# Nanobody mutations against a response regulatory domain-containing protein

Target sequence: MKRILVVDDDIEVLETIQLILEIGGFKVSALNDGEEVFNRIESFNPDLILLDISLGHIDGRVLCEQLKSIESTSKIPILLISGLYDQKDFTTLNYGQDDFLSKPFQMDVLLKKIAKILSLEQDQSHLLN

Starting nanobody, numbered sequentially along the chain: QVQLQESGGGLVMTGGSLRLSCAVSGRTFIYYNIAWFRQAPGKEREFVSGMYGISGSTYSADSVKDRFTISRDKTKNTVYLQMNSLKPEDTAVYYCAAQFVASREPVSLEGPYAYWGQGTQVTVSS

This is the structural model for those sequences.
């Protein structure tokens, strides 16, 4: 079971993403405080991080860059999530992230990007038939 | 939450030495840039010396760079300020401060800092 850490300062977004991912068969840890990310990585050991760019006083792009610069966390894939009105976020993409996703997004698009990053086979439609 | 507790202050004669300690708890301290500030009576708080958390690179104010050295002990989660050749003008309350390494504003060792200790008094007598 793949383990996904979701970091976003919007609690309603966190709860929605967590529910969808748990239904999708993932183990999820939701975190609304970007300063806790390093401690949570140590305790949760995620296979993937969903990281919102806007985390109050914390810049998720800078946090992504720091995570990739540290040997113990550098191999964890990161999907950056950006808001529609973050003007520089769409054009400044090389913070080491594995992919990005703009808000608003559909949950099936999120699941596709996660499956691609984690190299998961898309057999779920096959099983539901 | 990161929490900071200074210790090691006291009374010392001109030319003497002290080592201040800043114990960091609640978070692993390498994910914070940590700096020492001081405030003499009637004066503004001023930067003394700082250390980038991840790289460990240091920077000290010109007035102290030949006399003060910042260092750390990862096993004790503690940052130190070694103060040598102390002068009466070094008399102040010394504070340690922490800033998260992924702050939205451009990060400088001179500020801004969101987390502060309560301070430790250093008095240098003639």
């Amino acid at each position: 079971m793949k383990r996904i850490l979701v970091v976003d300062d919007d609690i309603e977004v966190l709860e929605t993403i967590q529910l969808i991912l748990e239904i999708g068969g993932f183990k999820v840890s939701a975190l609304n405080d970007g300063e806790e990310v390093f401690n949570r990585i140590e305790s949760f050991n995620p296979d993937l991080i969903l990281l919102d760019i806007s985390l109050g006083h914390i810049d998720g792009r800078v946090l992504c860059e720091q995570l990739k610069s540290i040997e113990s966390t550098s191999k964890i894939p990161i999907l950056l999530i950006s808001g529609l009105y973050d003007q520089k976020d769409f054009t400044t993409l090389n913070y080491g992230q594995d992919d990005f996703l703009s808000k608003p997004f559909q949950m099936d698009v999120l699941l596709k990007k996660i499956a691609k990053i984690l190299s998961l086979e898309q057999d779920q439609s096959h099983l539901l038939n | 939450q990161v929490q900071l507790q200074e210790s090691g202050g006291g009374l010392v004669m001109t030319g003497g030495s002290l080592r201040l300690s800043c114990a960091v708890s609640g978070r692993t301290f390498i994910y914070y840039n940590i700096a020492w500030f001081r405030q003499a009576p009637g004066k503004e708080r001023e930067f003394v010396s700082g250390m980038y958390g991840i790289s460990g690179s240091t920077y000290s104010a010109d007035s102290v760079k030949d006399r003060f050295t910042i260092s750390r002990d990862k096993t004790k989660n503690t940052v130190y300020l070694q103060m040598n050749s102390l002068k009466p003008e070094d008399t102040a309350v010394y504070y340690c401060a922490a800033q998260f390494v992924a702050s939205r504003e451009p990060v400088s060792l001179e500020g801004p800092y969101a987390y502060w200790g309560q301070g430790t008094q250093v008095t240098v007598s003639s």

All structures and binding effects described here were computed and should not be taken as experimental findings.

## I54W, R104E and Y115F

When I54W, R104E and Y115F were applied to the starting binder, predicted binding fell sharply. Binder I54 had rested against target Q66 and I70, while binder R104 had hydrogen-bonded to the target backbone at G56 and H57 and lain against D59. Binder Y115 had hydrogen-bonded to target E35. The variant could not be placed reliably. A negative charge near D59, a bulkier residue 54 and the missing tyrosine hydroxyl could each have contributed.

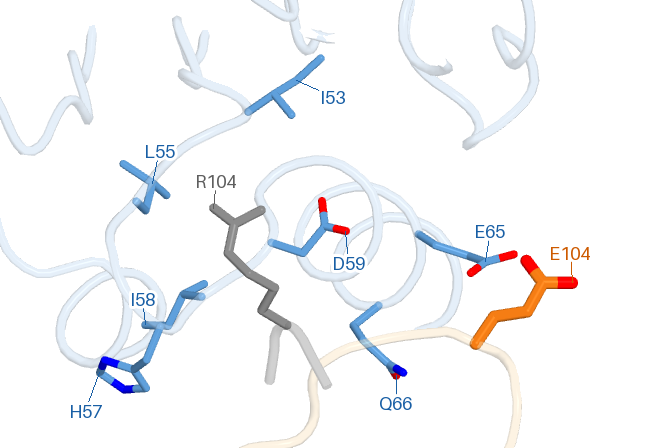
R104E overlaid on the earlier pose near target H57, I58 and D59, with the old side chain gray, the new one orange and target residues blue. These views use one predicted model apiece and draw its polar contacts as dashes; the text follows the consensus of the predictions, so the two can differ.

## Y31S and I54R

For Y31S with I54R, the prediction was weaker binding than the current lead, still the starting design. Binder Y31 had covered target F38 and I70, and binder I54 had met Q66 and I70. No dependable binding mode emerged, but small, polar serine and charged arginine plausibly suited this partly hydrophobic patch less well.

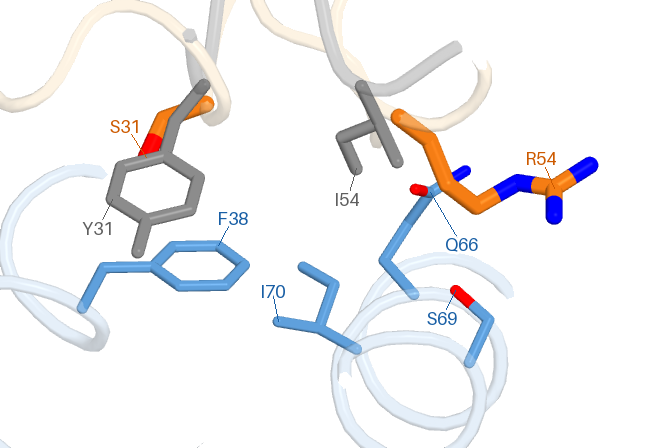
Y31S and I54R beside target F38, Q66, S69 and I70.

## G26S, F100H and R104G

G26S, F100H and R104G rendered the binder far less potent in predicted binding. Binder G26 had only grazed target N39, whereas F100, in the CDR3 loop, had nestled among target G34, E35, F38, I58 and L63. The variant's placement was uncertain. Polar histidine probably matched that largely nonpolar site poorly, and glycine at 104 left no side chain to meet the target loop.

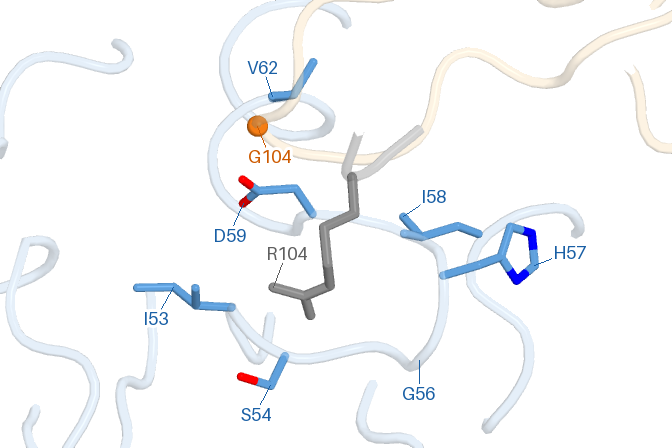
R104G overlaid on the earlier pose near target G56, H57 and D59.

## Y32W

Y32W was predicted to render the binder more potent at binding than the current lead. The tyrosine, in CDR1, had hydrogen-bonded to target E35, and tryptophan packed against that residue instead. Its broader ring may have offered more than the hydrogen bond, for which water can compete. This variant became the current lead.

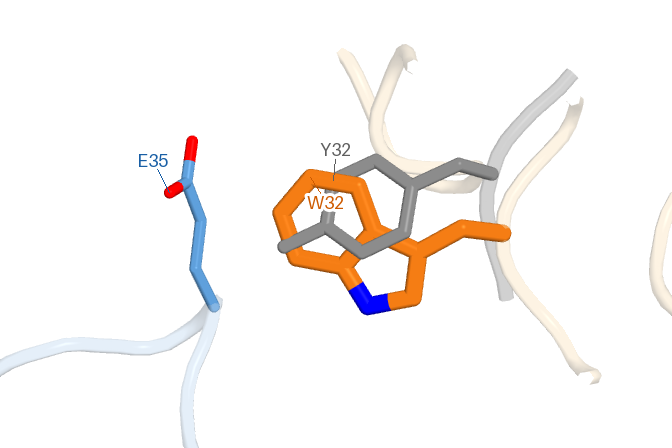
Y32W beside target E35.

## A102G and L109P

Put simply, A102G with L109P made the binder stick more tightly in the prediction. Binder G102 kept the backbone hydrogen bond to target D59 but gave up alanine's packing against V62 and L63. Binder R104 gained a salt bridge to D59 while losing hydrogen bonds to the target backbone at I53 and I58, and binder Y31 lost its packing against target I70.

Residue 109 made no persistent target contact before or after. Flexible glycine or rigid proline may have helped CDR3 settle favorably, but their effects were not separated. Both were carried forward.

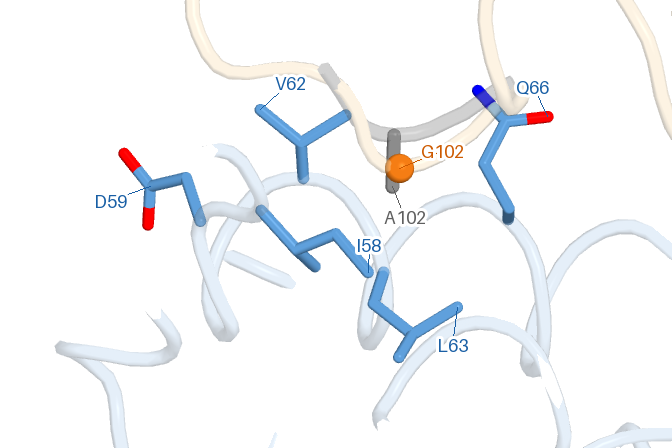
A102G beside target D59, V62 and L63.

## I54H, F100H and R104Y

With I54H, F100H and R104Y applied, predicted binding dropped far below the current lead, and no trustworthy complex emerged. Histidines replaced the hydrophobic side chains that had met target I70, F38, I58 and L63. Tyrosine also lacked the charge for binder R104's salt bridge to target D59. Any of these changes could have mattered.

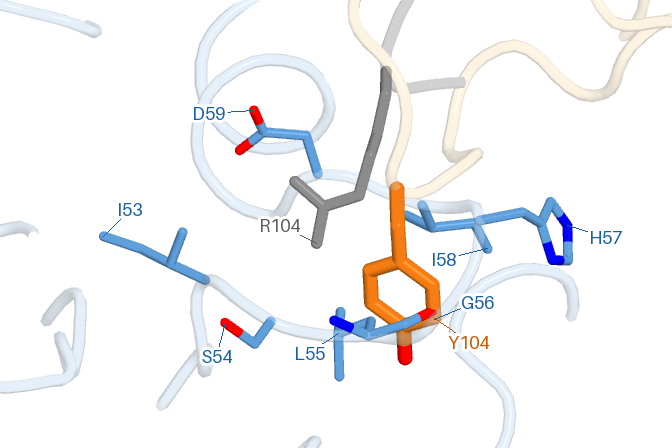
R104Y overlaid on the earlier pose near target G56, H57 and D59.

## G102E, S103T and R104G

For G102E, S103T and R104G, the computed verdict was greatly weakened binding. Binder G102 had bonded to the backbone of target D59, and binder S103 had only brushed H57, D59 and V62. The new arrangement was unresolved, but adding an acid near D59 while removing its arginine partner was probably unfavorable.

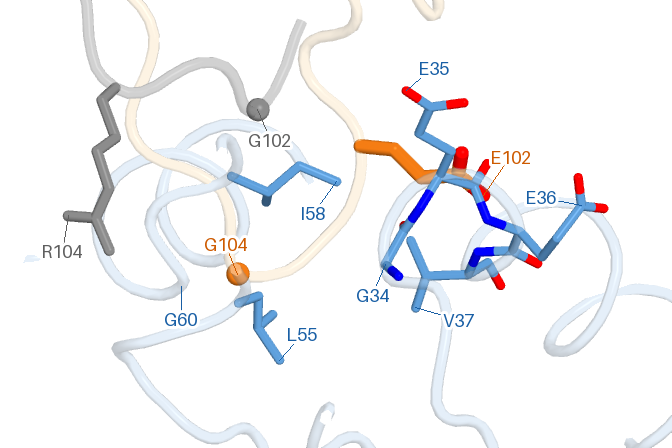
R104G and G102E overlaid on the earlier pose, with target E35, E36, L55 and I58.

## S57N

S57N rendered the binder much less potent in modelled binding. Neither serine nor asparagine at this CDR2 position made lasting contact with the target. Elsewhere, binder R104 stopped packing against target H57, suggesting an indirect effect, though the contacts did not explain so large a decline.

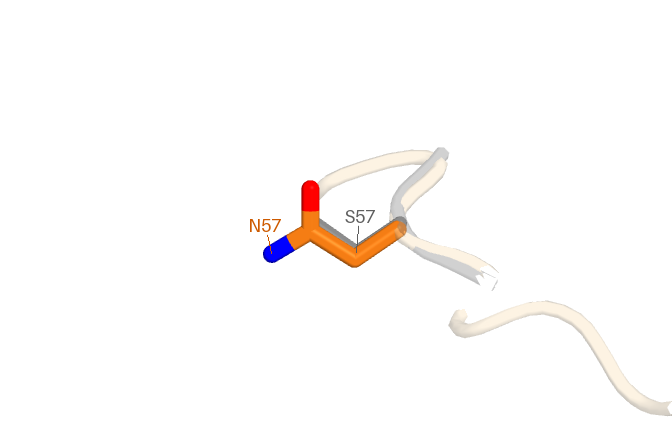
S57N with the old binder overlaid on the new pose and no target residue close enough to draw.

## R27L and R104N

Relative to the current lead, R27L and R104N were predicted to leave the binder far less potent at binding. Binder R27 had formed a salt bridge with target E36 and a hydrogen bond to the E35 backbone, while binder R104 had paired with target D59. The variant found no convincing orientation, perhaps because both replacements removed positive charge facing an acidic surface.

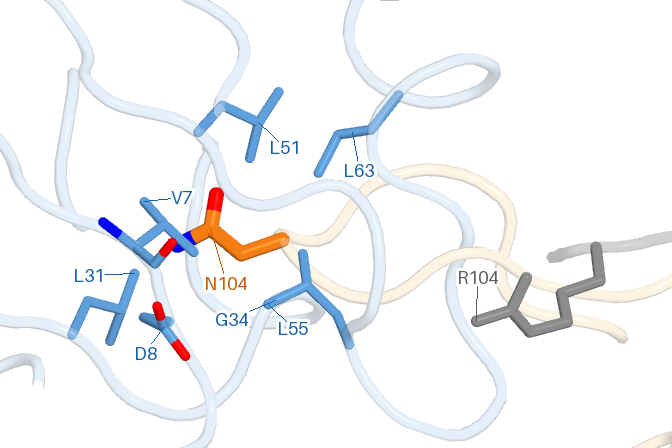
R104N overlaid on the earlier pose, with target G34, L55 and L63.

## Y52M, S57N and P112R

In short, Y52M, S57N and P112R tightened the binder's predicted hold on the target. None of the original residues had made steady target contact. Binder M52 now lightly touched target Q66, binder R112 lay against target H57, and binder N57 still had no stable partner. Binder R104 packed against target I58 in place of H57.

Because S57N alone had fared badly, its companions probably compensated for it or altered its effect, possibly through R112 covering H57. All three mutations entered the current lead.

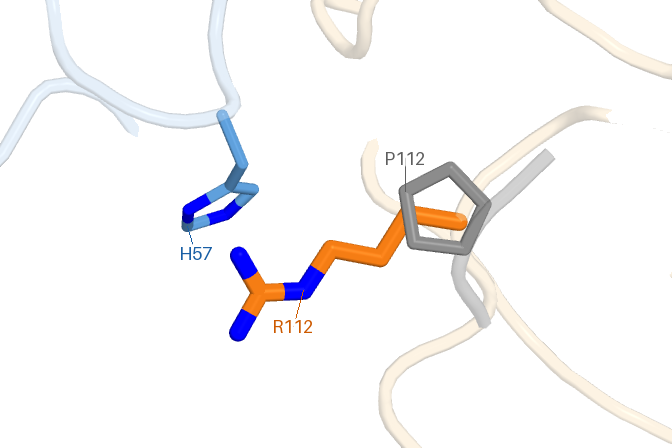
P112R beside target H57.

## F100E, S103E and R104Y

When F100E, S103E and R104Y were introduced, computed binding went down steeply, leaving no reliable pose. Binder F100 had occupied the hydrophobic site beside target E35, and binder S103 had skimmed target H57, I58 and V62. Glutamates at these positions probably conflicted with the nonpolar and acidic surroundings, while R104Y removed the charge that had paired with target D59.

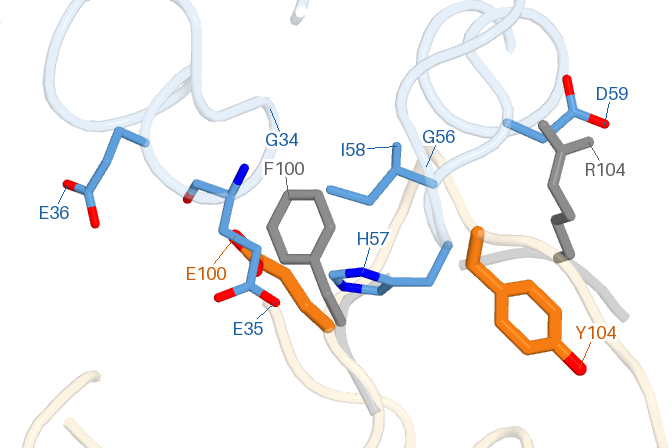
R104Y and F100E overlaid on the earlier pose near target E35, I58 and D59.

## F100L

For F100L alone, the prediction was much weaker binding than the current lead. The phenylalanine had contacted target G34, E35, F38, I58 and L63, whereas the leucine variant could not be positioned with confidence. Since leucine is also hydrophobic, the site appeared to depend on the ring's size, flat shape or aromatic character.

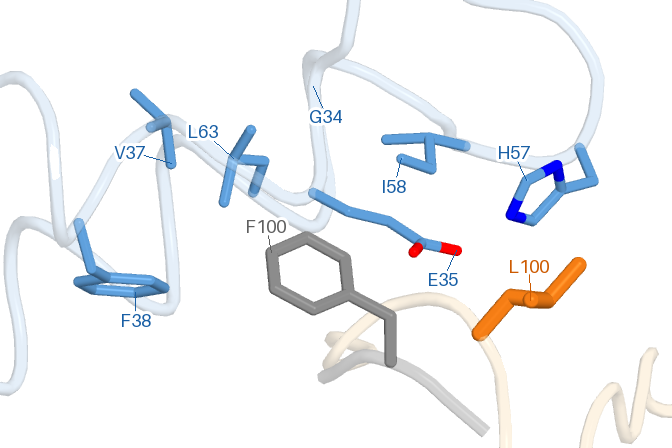
F100L overlaid on the earlier pose near target F38, I58 and L63.

## F100T and R104K

F100T and R104K rendered the binder far less potent in computed binding, with its placement unresolved. Threonine was probably too small and polar for the site around target F38 and L63. Lysine kept a positive charge for target D59 but lacked arginine's flat, hydrogen-bonding guanidinium group. Whether lysine alone would have been tolerated remained unknown.

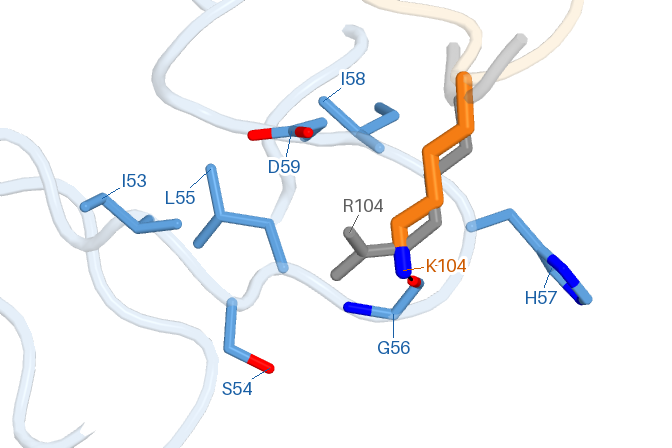
R104K beside target G56, H57, I58 and D59.

## F100L and R112P

Compared with the current lead, F100L and R112P were predicted to render binding far weaker. Restoring proline removed the arginine that had met target H57, and no credible complex was obtained. F100L had already caused a large loss alone, so this variant revealed little about the value of binder R112.

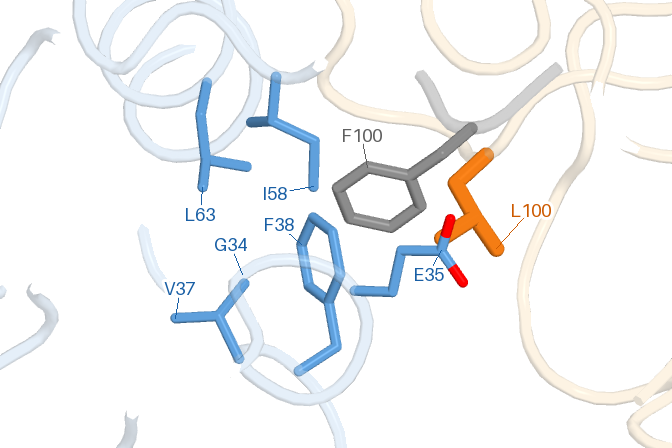
F100L overlaid on the earlier pose near target G34, E35, F38 and L63.

## I54F, F100Y and G102P

Put simply, I54F, F100Y and G102P made the modelled binder stick much less tightly, without a well-defined pose. Phenylalanine may have crowded target Q66 and I70, and tyrosine may have buried a hydroxyl near target F38 and L63. Proline, which restricts the backbone and lacks an amide hydrogen, could have disrupted binder G102's bond to target D59. These effects could not be disentangled.

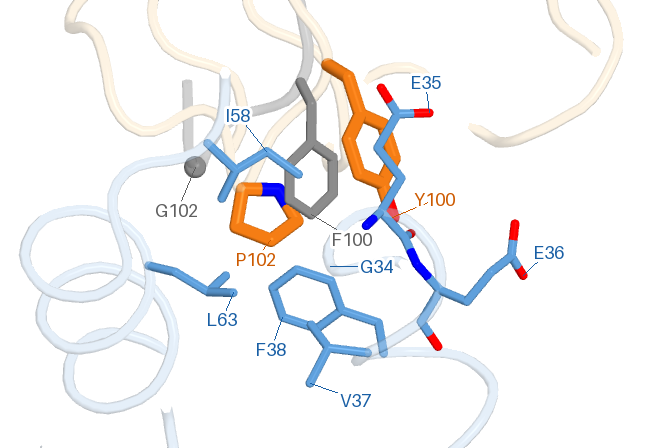
F100Y and G102P overlaid on the earlier pose near target E35, F38, I58 and L63.

## The design carrying Y32W, Y52M, S57N, A102G, L109P and P112R

The best design had a confidently modelled interface and was predicted to bind far better than the starting nanobody.

Final sequence: QVQLQESGGGLVMTGGSLRLSCAVSGRTFIYWNIAWFRQAPGKEREFVSGMMGISGNTYSADSVKDRFTISRDKTKNTVYLQMNSLKPEDTAVYYCAAQFVGSREPVSPEGRYAYWGQGTQVTVSS

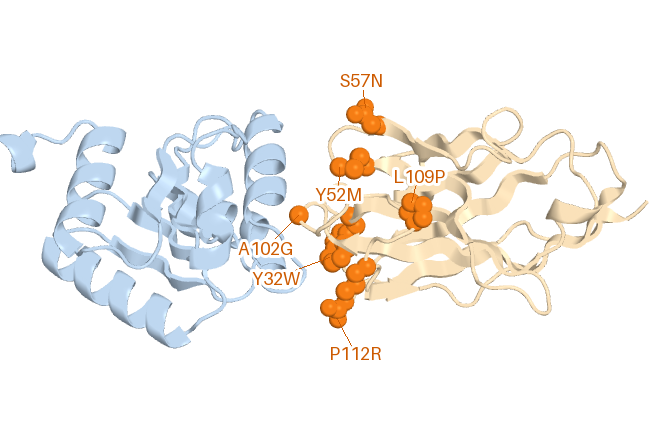
The final complex, with the target pale blue, the binder pale orange and side chains differing from the start as orange spheres.

The predictions favored an interface centered on CDR3. Binder position 100 was best served by phenylalanine against target F38, I58 and L63. Glycine at 102 bonded to the target D59 backbone, and arginine at 104 combined hydrogen bonds to the target loop with a D59 salt bridge. Every variant that replaced F100 or R104 fared far worse, although R104 was never mutated alone.

Around this core, the favored binder kept positively charged R27 at target E36, aromatic Y31 at target F38, and aliphatic I54 and V101 along the target surface formed by F38, Q66 and I70. Tryptophan at 32 was the only improvement isolated by a single mutation. G102, P109, M52, N57 and R112 were favored only as parts of combinations.

The predictions argued against shrinking F100, even to leucine. Less directly, they discouraged polar residues at the hydrophobic contacts, acids facing this acidic surface, removal of the salt-bridging arginines, and proline at 102.